The starting design is a 65-residue minibinder that lays two helices across a largely helical face of its target, a RinA family phage transcriptional regulator from Eubacteriales. All structures and outcomes here are computed predictions, and none has been measured.

Target sequence: MLTTEEITEMLMHHDELLEMYRMQINELTKEYDAENDLIEMTQLHSPQYGIVGKSSNQMNLDQVYQKVEKQRKEYQEAICSELQRVLELYNQVQQIHLCYLHLPQKQKSVLRELYINRKFYKEIERPGLSERTIHRLRKQGLETIKAWYESNRFDSTTAQKAK

Starting design: MSRSERKRLLLRQLKAARRSLLRAIRVFRRAKGDGEARRRAIREVNRKSDEKYDIMKELEELQEQ

Predicted complex (target, then binder):
Amino acid sequence: MLTTEEITEMLMHHDELLEMYRMQINELTKEYDAENDLIEMTQLHSPQYGIVGKSSNQMNLDQVYQKVEKQRKEYQEAICSELQRVLELYNQVQQIHLCYLHLPQKQKSVLRELYINRKFYKEIERPGLSERTIHRLRKQGLETIKAWYESNRFDSTTAQKAK
Amino acid sequence: MSRSERKRLLLRQLKAARRSLLRAIRVFRRAKGDGEARRRAIREVNRKSDEKYDIMKELEELQEQ
């Protein structure tokens, strides 16, 4: 469950977080491709493709090839695990922002000024928009974002959760 | 096209792009143990992620004017 503090952090650092995760996804994808190529090369050079063992030195070489292949496959699985983690974080930041974008204009404007434009209350106050009203709209907006995110309101896979 | 009409179009496109990304992620998760299928799935996830990002940026620019 997300706190309102975590939601404000994601709003304040939205562009930075998305770009960081986008770059991480790109980097992990490239690393997976490169590691997969190395695994294929190891398999093509494996003594198990028709090589008949002669001596203990040849058995030790076969064990070296098998150990290298195992280590590369384990690394490739670590890449996949990290990619899944980054994708979940990326989706979370995007979904929080999507919830923000659907807010009623008054709430959205207050949150935009406070967290995206990083203004102080004094810079937002005007006739018809008191500090007390800003506090109320801020609270309503953050609680609405939290509720929508936790219920997956804008998640096209809502029917998939009922599976 | 009015600002309201463009906003509705972008939100529709975003919904579609989100569905496409979630499908790509599902394919990626299901491809465990099949290296070539995972390679294709990871590339598709990356591509759909970029498409969704571009739509989000356009929507942000429209609504922050």

The binder's first helix rests Leu11, Leu14 and Phe28 on a stretch of the target running from Cys80 to His102. Its second helix sets Ile42 and Val45 against target Tyr32, Leu83 and Leu87, while binder Arg38, Arg39 and Arg43 pair with acidic target residues nearby. Each variant edits the best binder so far, called the parent sequence.

L21Y edits a first-helix leucine that has no lasting contact with the target. The variant scores far above the starting design and becomes the parent sequence. Tyr21 only grazes target Leu87 and Asn91. Elsewhere, the backbone of binder Gly35 gains a hydrogen bond to target Tyr32, while binder Asn46 and Glu60 lose those to target Asn26 and His14. The ring may begin to fill a gap, but such light contact does not explain so large a gain.

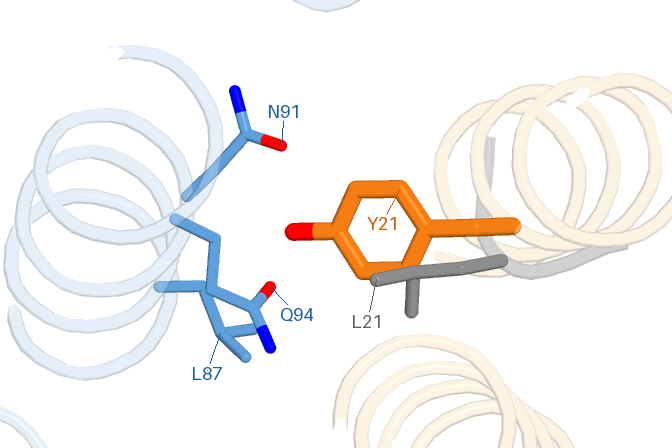
L21Y beside target Leu87, Asn91 and Gln94, with the old side chain gray, the new one orange and target residues blue. Here and below, any dashes link polar atoms that lie close in one sampled model; the text goes by what most predictions agree on, which may be fewer bonds.

R19K, R39L, E60D and Q63E come together. In the parent sequence, Arg19 touches target Ser156, Arg39 pairs with target Asp33 and Asp37, Glu60 hydrogen-bonds to target His97, and Gln63 to target Leu101 and Lys108. Predicted affinity is about unchanged, and the edits are not kept. Leu39 trades its salt bridges for packing against target Tyr32 and Asp33, while Glu63 gains bridges to target Lys108 and Arg112, so losses and gains may cancel.

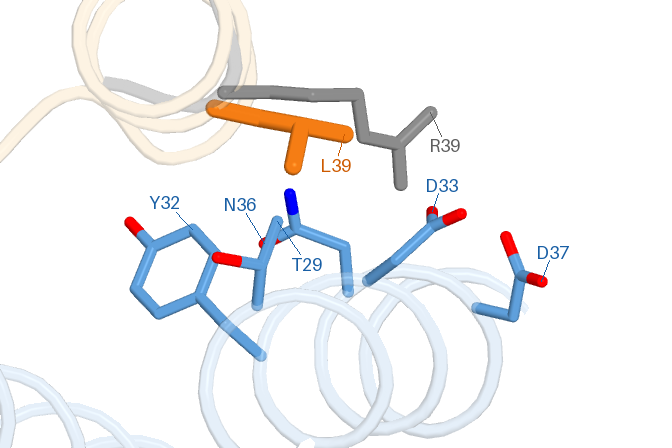
R39L with target Thr29, Tyr32, Asp33, Asn36 and Asp37.

I42T changes the isoleucine seated among target Thr29, Tyr32 and Leu83. It scores far below the parent sequence, and the binder can no longer be placed reliably. Threonine is smaller and more polar, and probably leaves this largely nonpolar patch poorly filled.

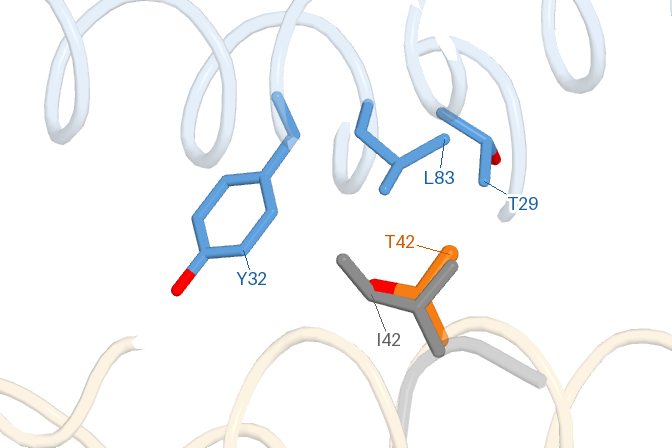
I42T laid onto the parent's pose, with target Thr29, Tyr32 and Leu83.

Y21F, F28H, D50S and M56L span both helices. Tyr21 brushes target Leu87 and Asn91, Phe28 lies against target Cys80 and Gln84, Asp50 pairs with target Arg22, and Met56 covers target His97 and Leu98. The set is expected to reduce affinity sharply. No dependable binding mode emerges. Losing a salt bridge or altering the nonpolar packing could each contribute, but no edit can be singled out.

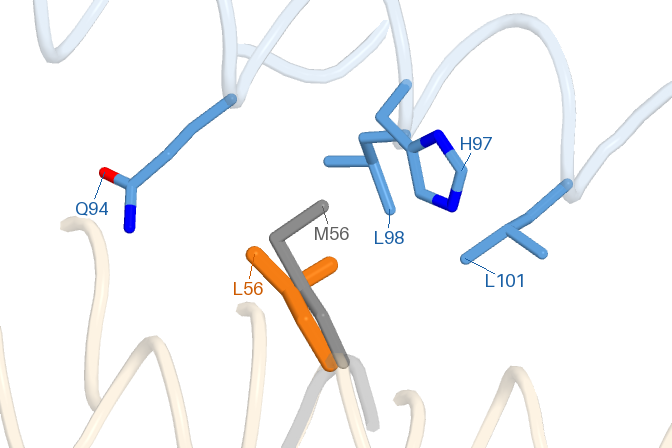
M56L laid onto the parent's pose, with target Gln94, His97, Leu98 and Leu101.

N46T replaces an asparagine in faint contact with target Ile25 and Thr29. This variant scores far below the parent sequence, and its position on the target is uncertain. The old contacts do not explain the drop, though threonine's branching near the backbone may suit the helix poorly.

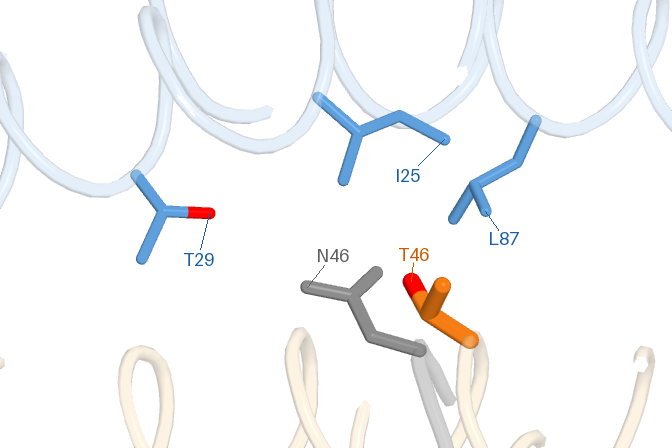
N46T with target Ile25, Thr29 and Leu87.

R19Y, K32H, N46Y and S49W all introduce rings. Beforehand, Arg19 meets target Ser156 and Ser49 meets target Tyr90, while Lys32, in the binder's loop, skims target Glu77 and Asn46 skims target Ile25 and Thr29. Predicted affinity falls steeply, with no trustworthy arrangement of the complex. Large rings about a helical turn apart, at 46 and 49, may crowd the interface, although the other edits could share the blame.

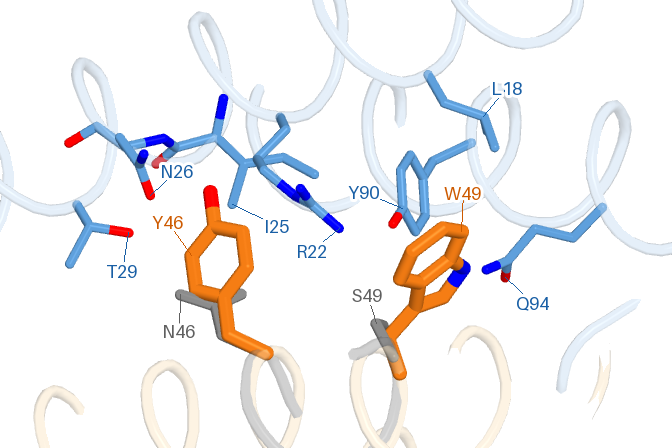
N46Y and S49W laid onto the parent's pose, with target Leu18, Arg22, Ile25, Asn26, Thr29, Tyr90 and Gln94.

E64V edits a glutamate near the binder's C terminus that just reaches target Arg112. It scores about level with the parent sequence, which stays. Val64 makes no consistent contact, suggesting that this position contributes little.

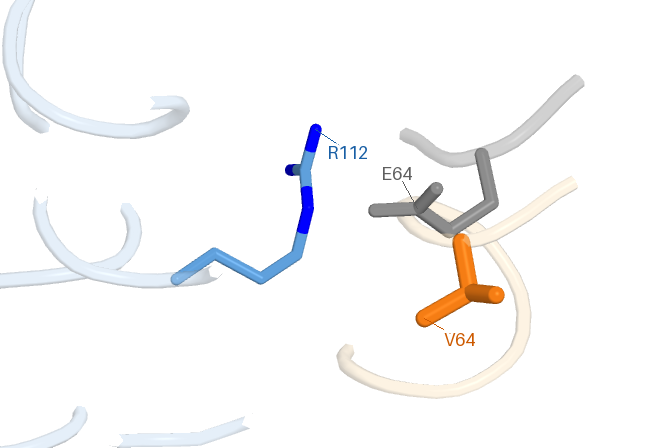
E64V with target Arg112.

E60S replaces the glutamate that hydrogen-bonds to target His97. The edit is expected to reduce affinity greatly, and the binder's placement becomes unreliable. Serine may be too short to maintain a polar contact across this gap.

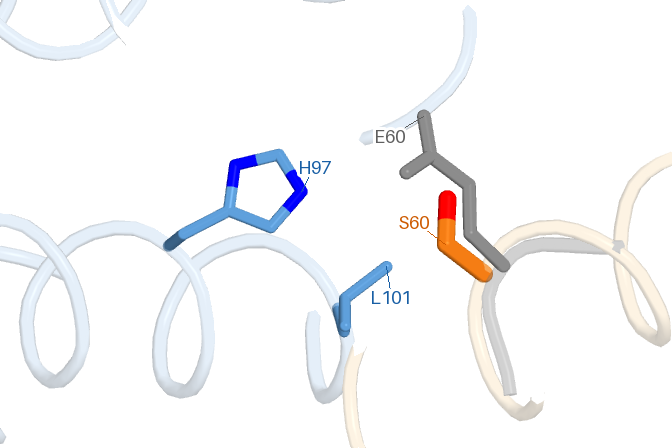
E60S laid onto the parent's pose, with target His97 and Leu101.

Y53F, M56I, E60A and E64D run along the second helix. Tyr53 leans on target Leu18, Met56 on target His97 and Leu98, Glu60 bonds to that same histidine, and Glu64 grazes target Arg112. The variant scores far below the parent sequence and has no well-defined position. Alanine at 60 cannot make a side-chain hydrogen bond, which would fit the E60S result, but its effect is not isolated here.

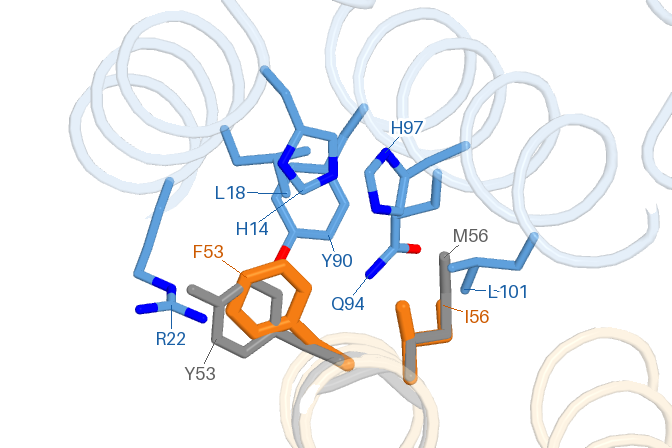
Y53F and M56I laid onto the parent's pose, with target His14, Leu18, Arg22, Tyr90, Gln94, His97 and Leu101.

Y21W changes the tyrosine that lightly touches target Leu87 and Asn91. It is expected to enhance affinity and is carried into the parent sequence. Trp21 now sits firmly against both residues, so the larger ring probably spans a gap that tyrosine only partly closes.

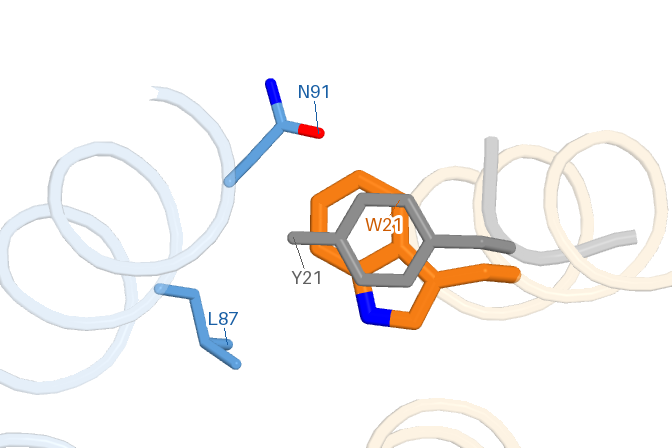
Y21W with target Leu87 and Asn91.

L14I, K15L, F28Y and R38H are combined. Leu14 contacts target Leu98, Lys15 target Ser156, and Phe28 target Cys80 and Leu83, while Arg38 lies along target Tyr32 and Cys80 and pairs with target Glu77. The variant scores far below the parent sequence. His38 hydrogen-bonds to target Tyr32 but lacks the salt bridge, Tyr28 shifts its packing to target Leu87, and binder Ile42 comes away from target Thr29 and Tyr32. Disturbing this cluster may outweigh the new contacts of Leu15 with target Leu98 and Phe154.

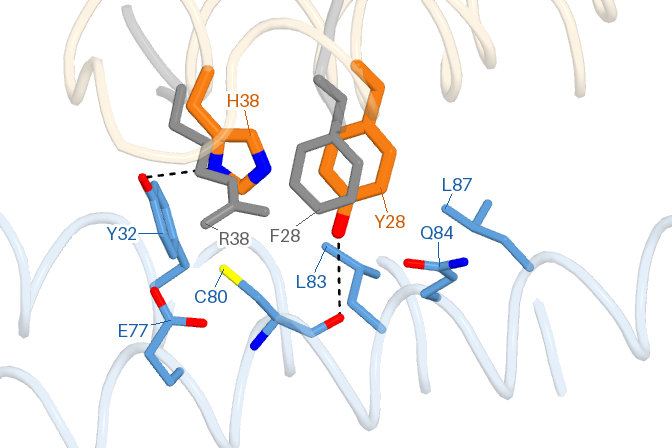
F28Y and R38H with target Tyr32, Glu77, Cys80, Leu83, Gln84 and Leu87.

I25Q replaces an isoleucine at the edge of target Leu87. Predicted affinity holds about steady, and the parent sequence is retained. Gln25 makes fuller contact with that leucine, but contacts elsewhere are both gained and lost, apparently to no net benefit.

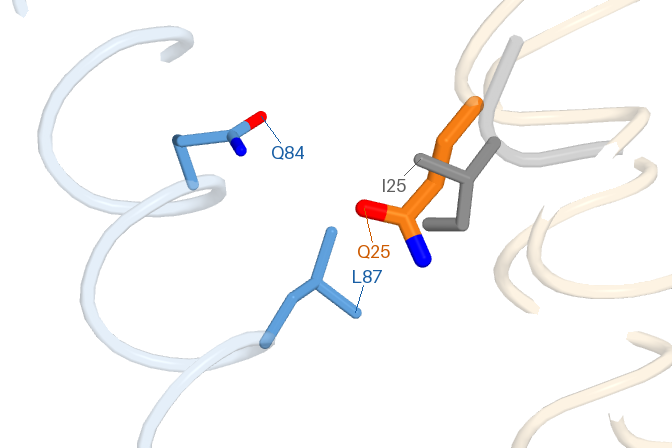
I25Q with target Gln84 and Leu87.

S49F edits a serine that now only skims target Leu87 and Tyr90. It scores below the parent sequence. Phe49 presses against target Arg22, Ile25 and Tyr90, yet binder Met56 leaves target Leu98 and binder Gln63 loses its hydrogen bond to target Lys108. The ring may act as a wedge that displaces the rest of the helix.

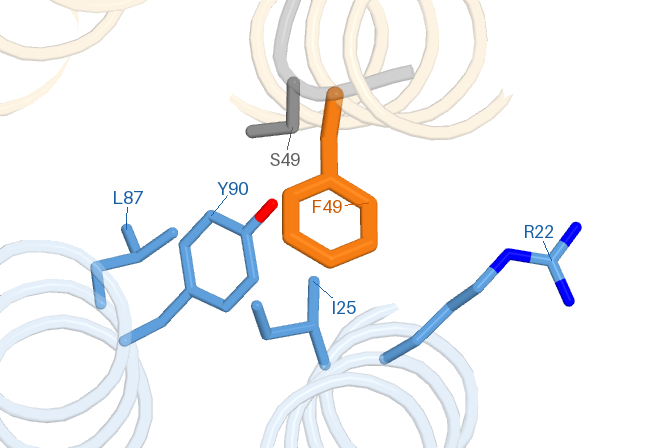
S49F with target Arg22, Ile25, Leu87 and Tyr90.

R39V changes the arginine that pairs with target Asp33 and Asp37 and also bonds to the backbone of the former. The edit is expected to reduce affinity by a wide margin. Val39 touches target Tyr32 and Asp33 but makes none of those polar contacts. Lost charge is probably only part of the reason, since the variant containing R39L held level. Either its companion edits compensated, or short, branched valine suits this helical site less well than leucine.

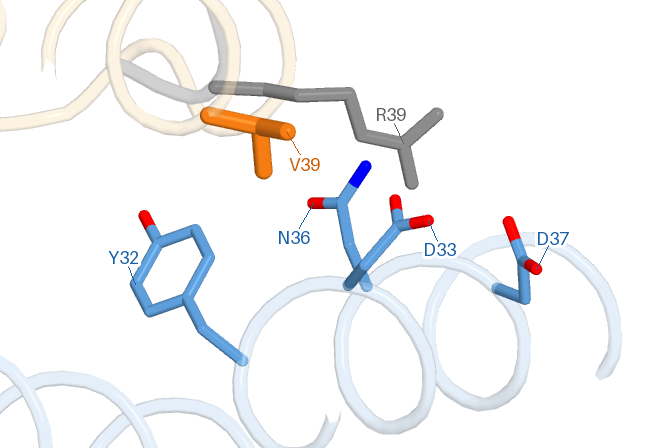
R39V with target Tyr32, Asp33, Asn36 and Asp37.

I25Q, K32R, K52N and Q63D are made together. Ile25 and Lys32 brush target Leu87 and Glu77 respectively, Lys52 hydrogen-bonds to target Gln94, and Gln63 bonds to target Lys108 and the backbone of target Leu101. The variant scores above the parent sequence and replaces it, with all four edits. Asp63 forms salt bridges with target Lys108 and Arg112 and a hydrogen bond with target Tyr100. Gln25 rests on target Leu87, whereas Arg32 and Asn52 make little or no contact. Charge pairing at 63 is a plausible source of the gain, but it is not isolated, and Q63E made the same bridges in a variant that did not improve.

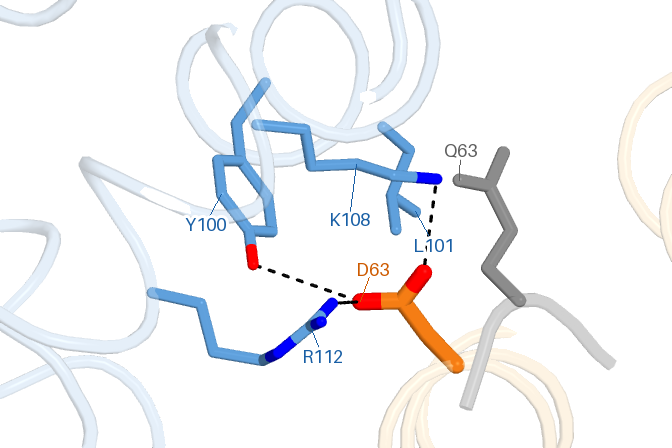
Q63D with target Tyr100, Leu101, Lys108 and Arg112.

R19K, E36V, R39M and E60H all edit charged residues. Arg19 touches target Ser156, Glu36 lies near the like-charged target Glu40, Arg39 bridges target Asp33 and Asp37, and Glu60 now bonds to target His14, close to target Asp15. The result is roughly a tie, leaving the parent sequence in place. Met39 lies against target Tyr32 and Asn36, and His60 hydrogen-bonds to target Asp15 and His97. Relief of repulsion at 36 and 60 may offset the lost salt bridges.

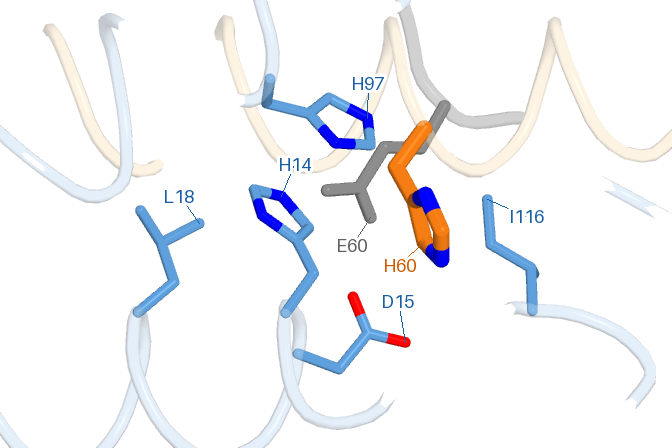
E60H with target His14, Asp15, Leu18, His97 and Ile116.

S49F is applied to the current parent sequence, where Ser49 touches target Ile25 and its backbone hydrogen-bonds to target Tyr90. It is again expected to reduce affinity. Phe49 meets target Arg22, Ile25 and Tyr90 as before, while binder Arg18, Asn46 and Leu59 lose contacts with target Asn91, Thr29 and Leu101 respectively. A decline in both backgrounds suggests that there is too little room for the ring.

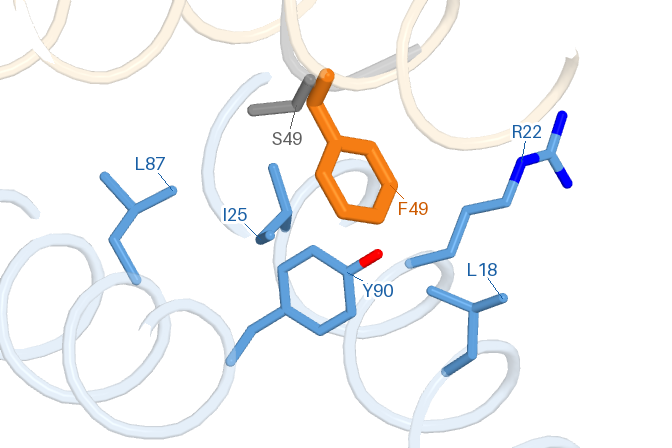
S49F with target Leu18, Arg22, Ile25, Leu87 and Tyr90.

L11D, R18W, R38H and N46F alter both helices. Leu11 rests on target Leu101 and His102, and Arg18 bonds to target Asn91 and Gln94 and pairs with target Asp155. Arg38 pairs with target Glu77, and Asn46 bonds to target Asn26. The variant scores far below the parent sequence. Asp11 and His38 hydrogen-bond to target His102 and Tyr32 respectively, Trp18 covers target Asn91, Gln94 and Gln95, and Phe46 touches target Ile25. These contacts seem not to repay the lost salt bridges and leucine packing, though each edit's share is unknown.

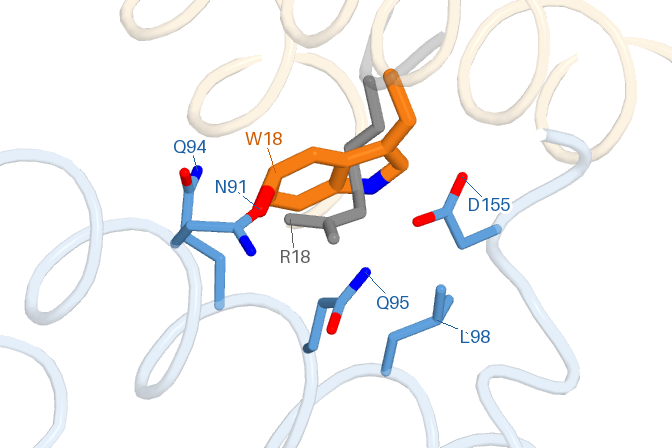
R18W with target Asn91, Gln94, Gln95, Leu98 and Asp155.

The best design overall carries L21W, I25Q, K32R, K52N and Q63D. It scores far above the starting design, and its interface is predicted with confidence.

Final design: MSRSERKRLLLRQLKAARRSWLRAQRVFRRARGDGEARRRAIREVNRKSDENYDIMKELEELDEQ

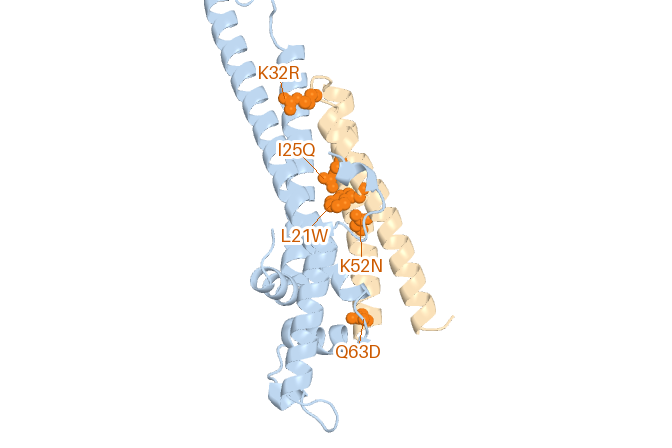
The final complex, with the target pale blue, the binder pale orange and side chains that differ from the start as orange spheres.

The predictions favor a nonpolar center with matched charges around it. The clearest gains come from a large aromatic at binder position 21, with tryptophan the best tried against target Leu87, Tyr90 and Asn91. Single edits also support keeping Ile42 on target Thr29, Tyr32 and Leu83, Asn46 near target Asn26, and a small residue such as serine at 49. Binder Phe28 and Met56 extend this packing, though they were only edited in groups.

Around that center, the predictions favor Arg39 facing target Asp33 and Asp37, with leucine or methionine tolerated in combination with other edits. Binder position 60 appears to need a polar side chain that reaches target His14 or His97: glutamate serves, as do aspartate and histidine within larger sets of edits. The best design also pairs Arg18 with target Asp155, Arg38 with target Glu77, and Asp63 with target Lys108 and Arg112, although their separate contributions are untested. Glutamine at 25 and valine at 64 each make little difference alone. The predictions argue against threonine at 42 or 46, valine at 39, serine at 60 and a bulky ring at 49, even when that ring adds contacts of its own.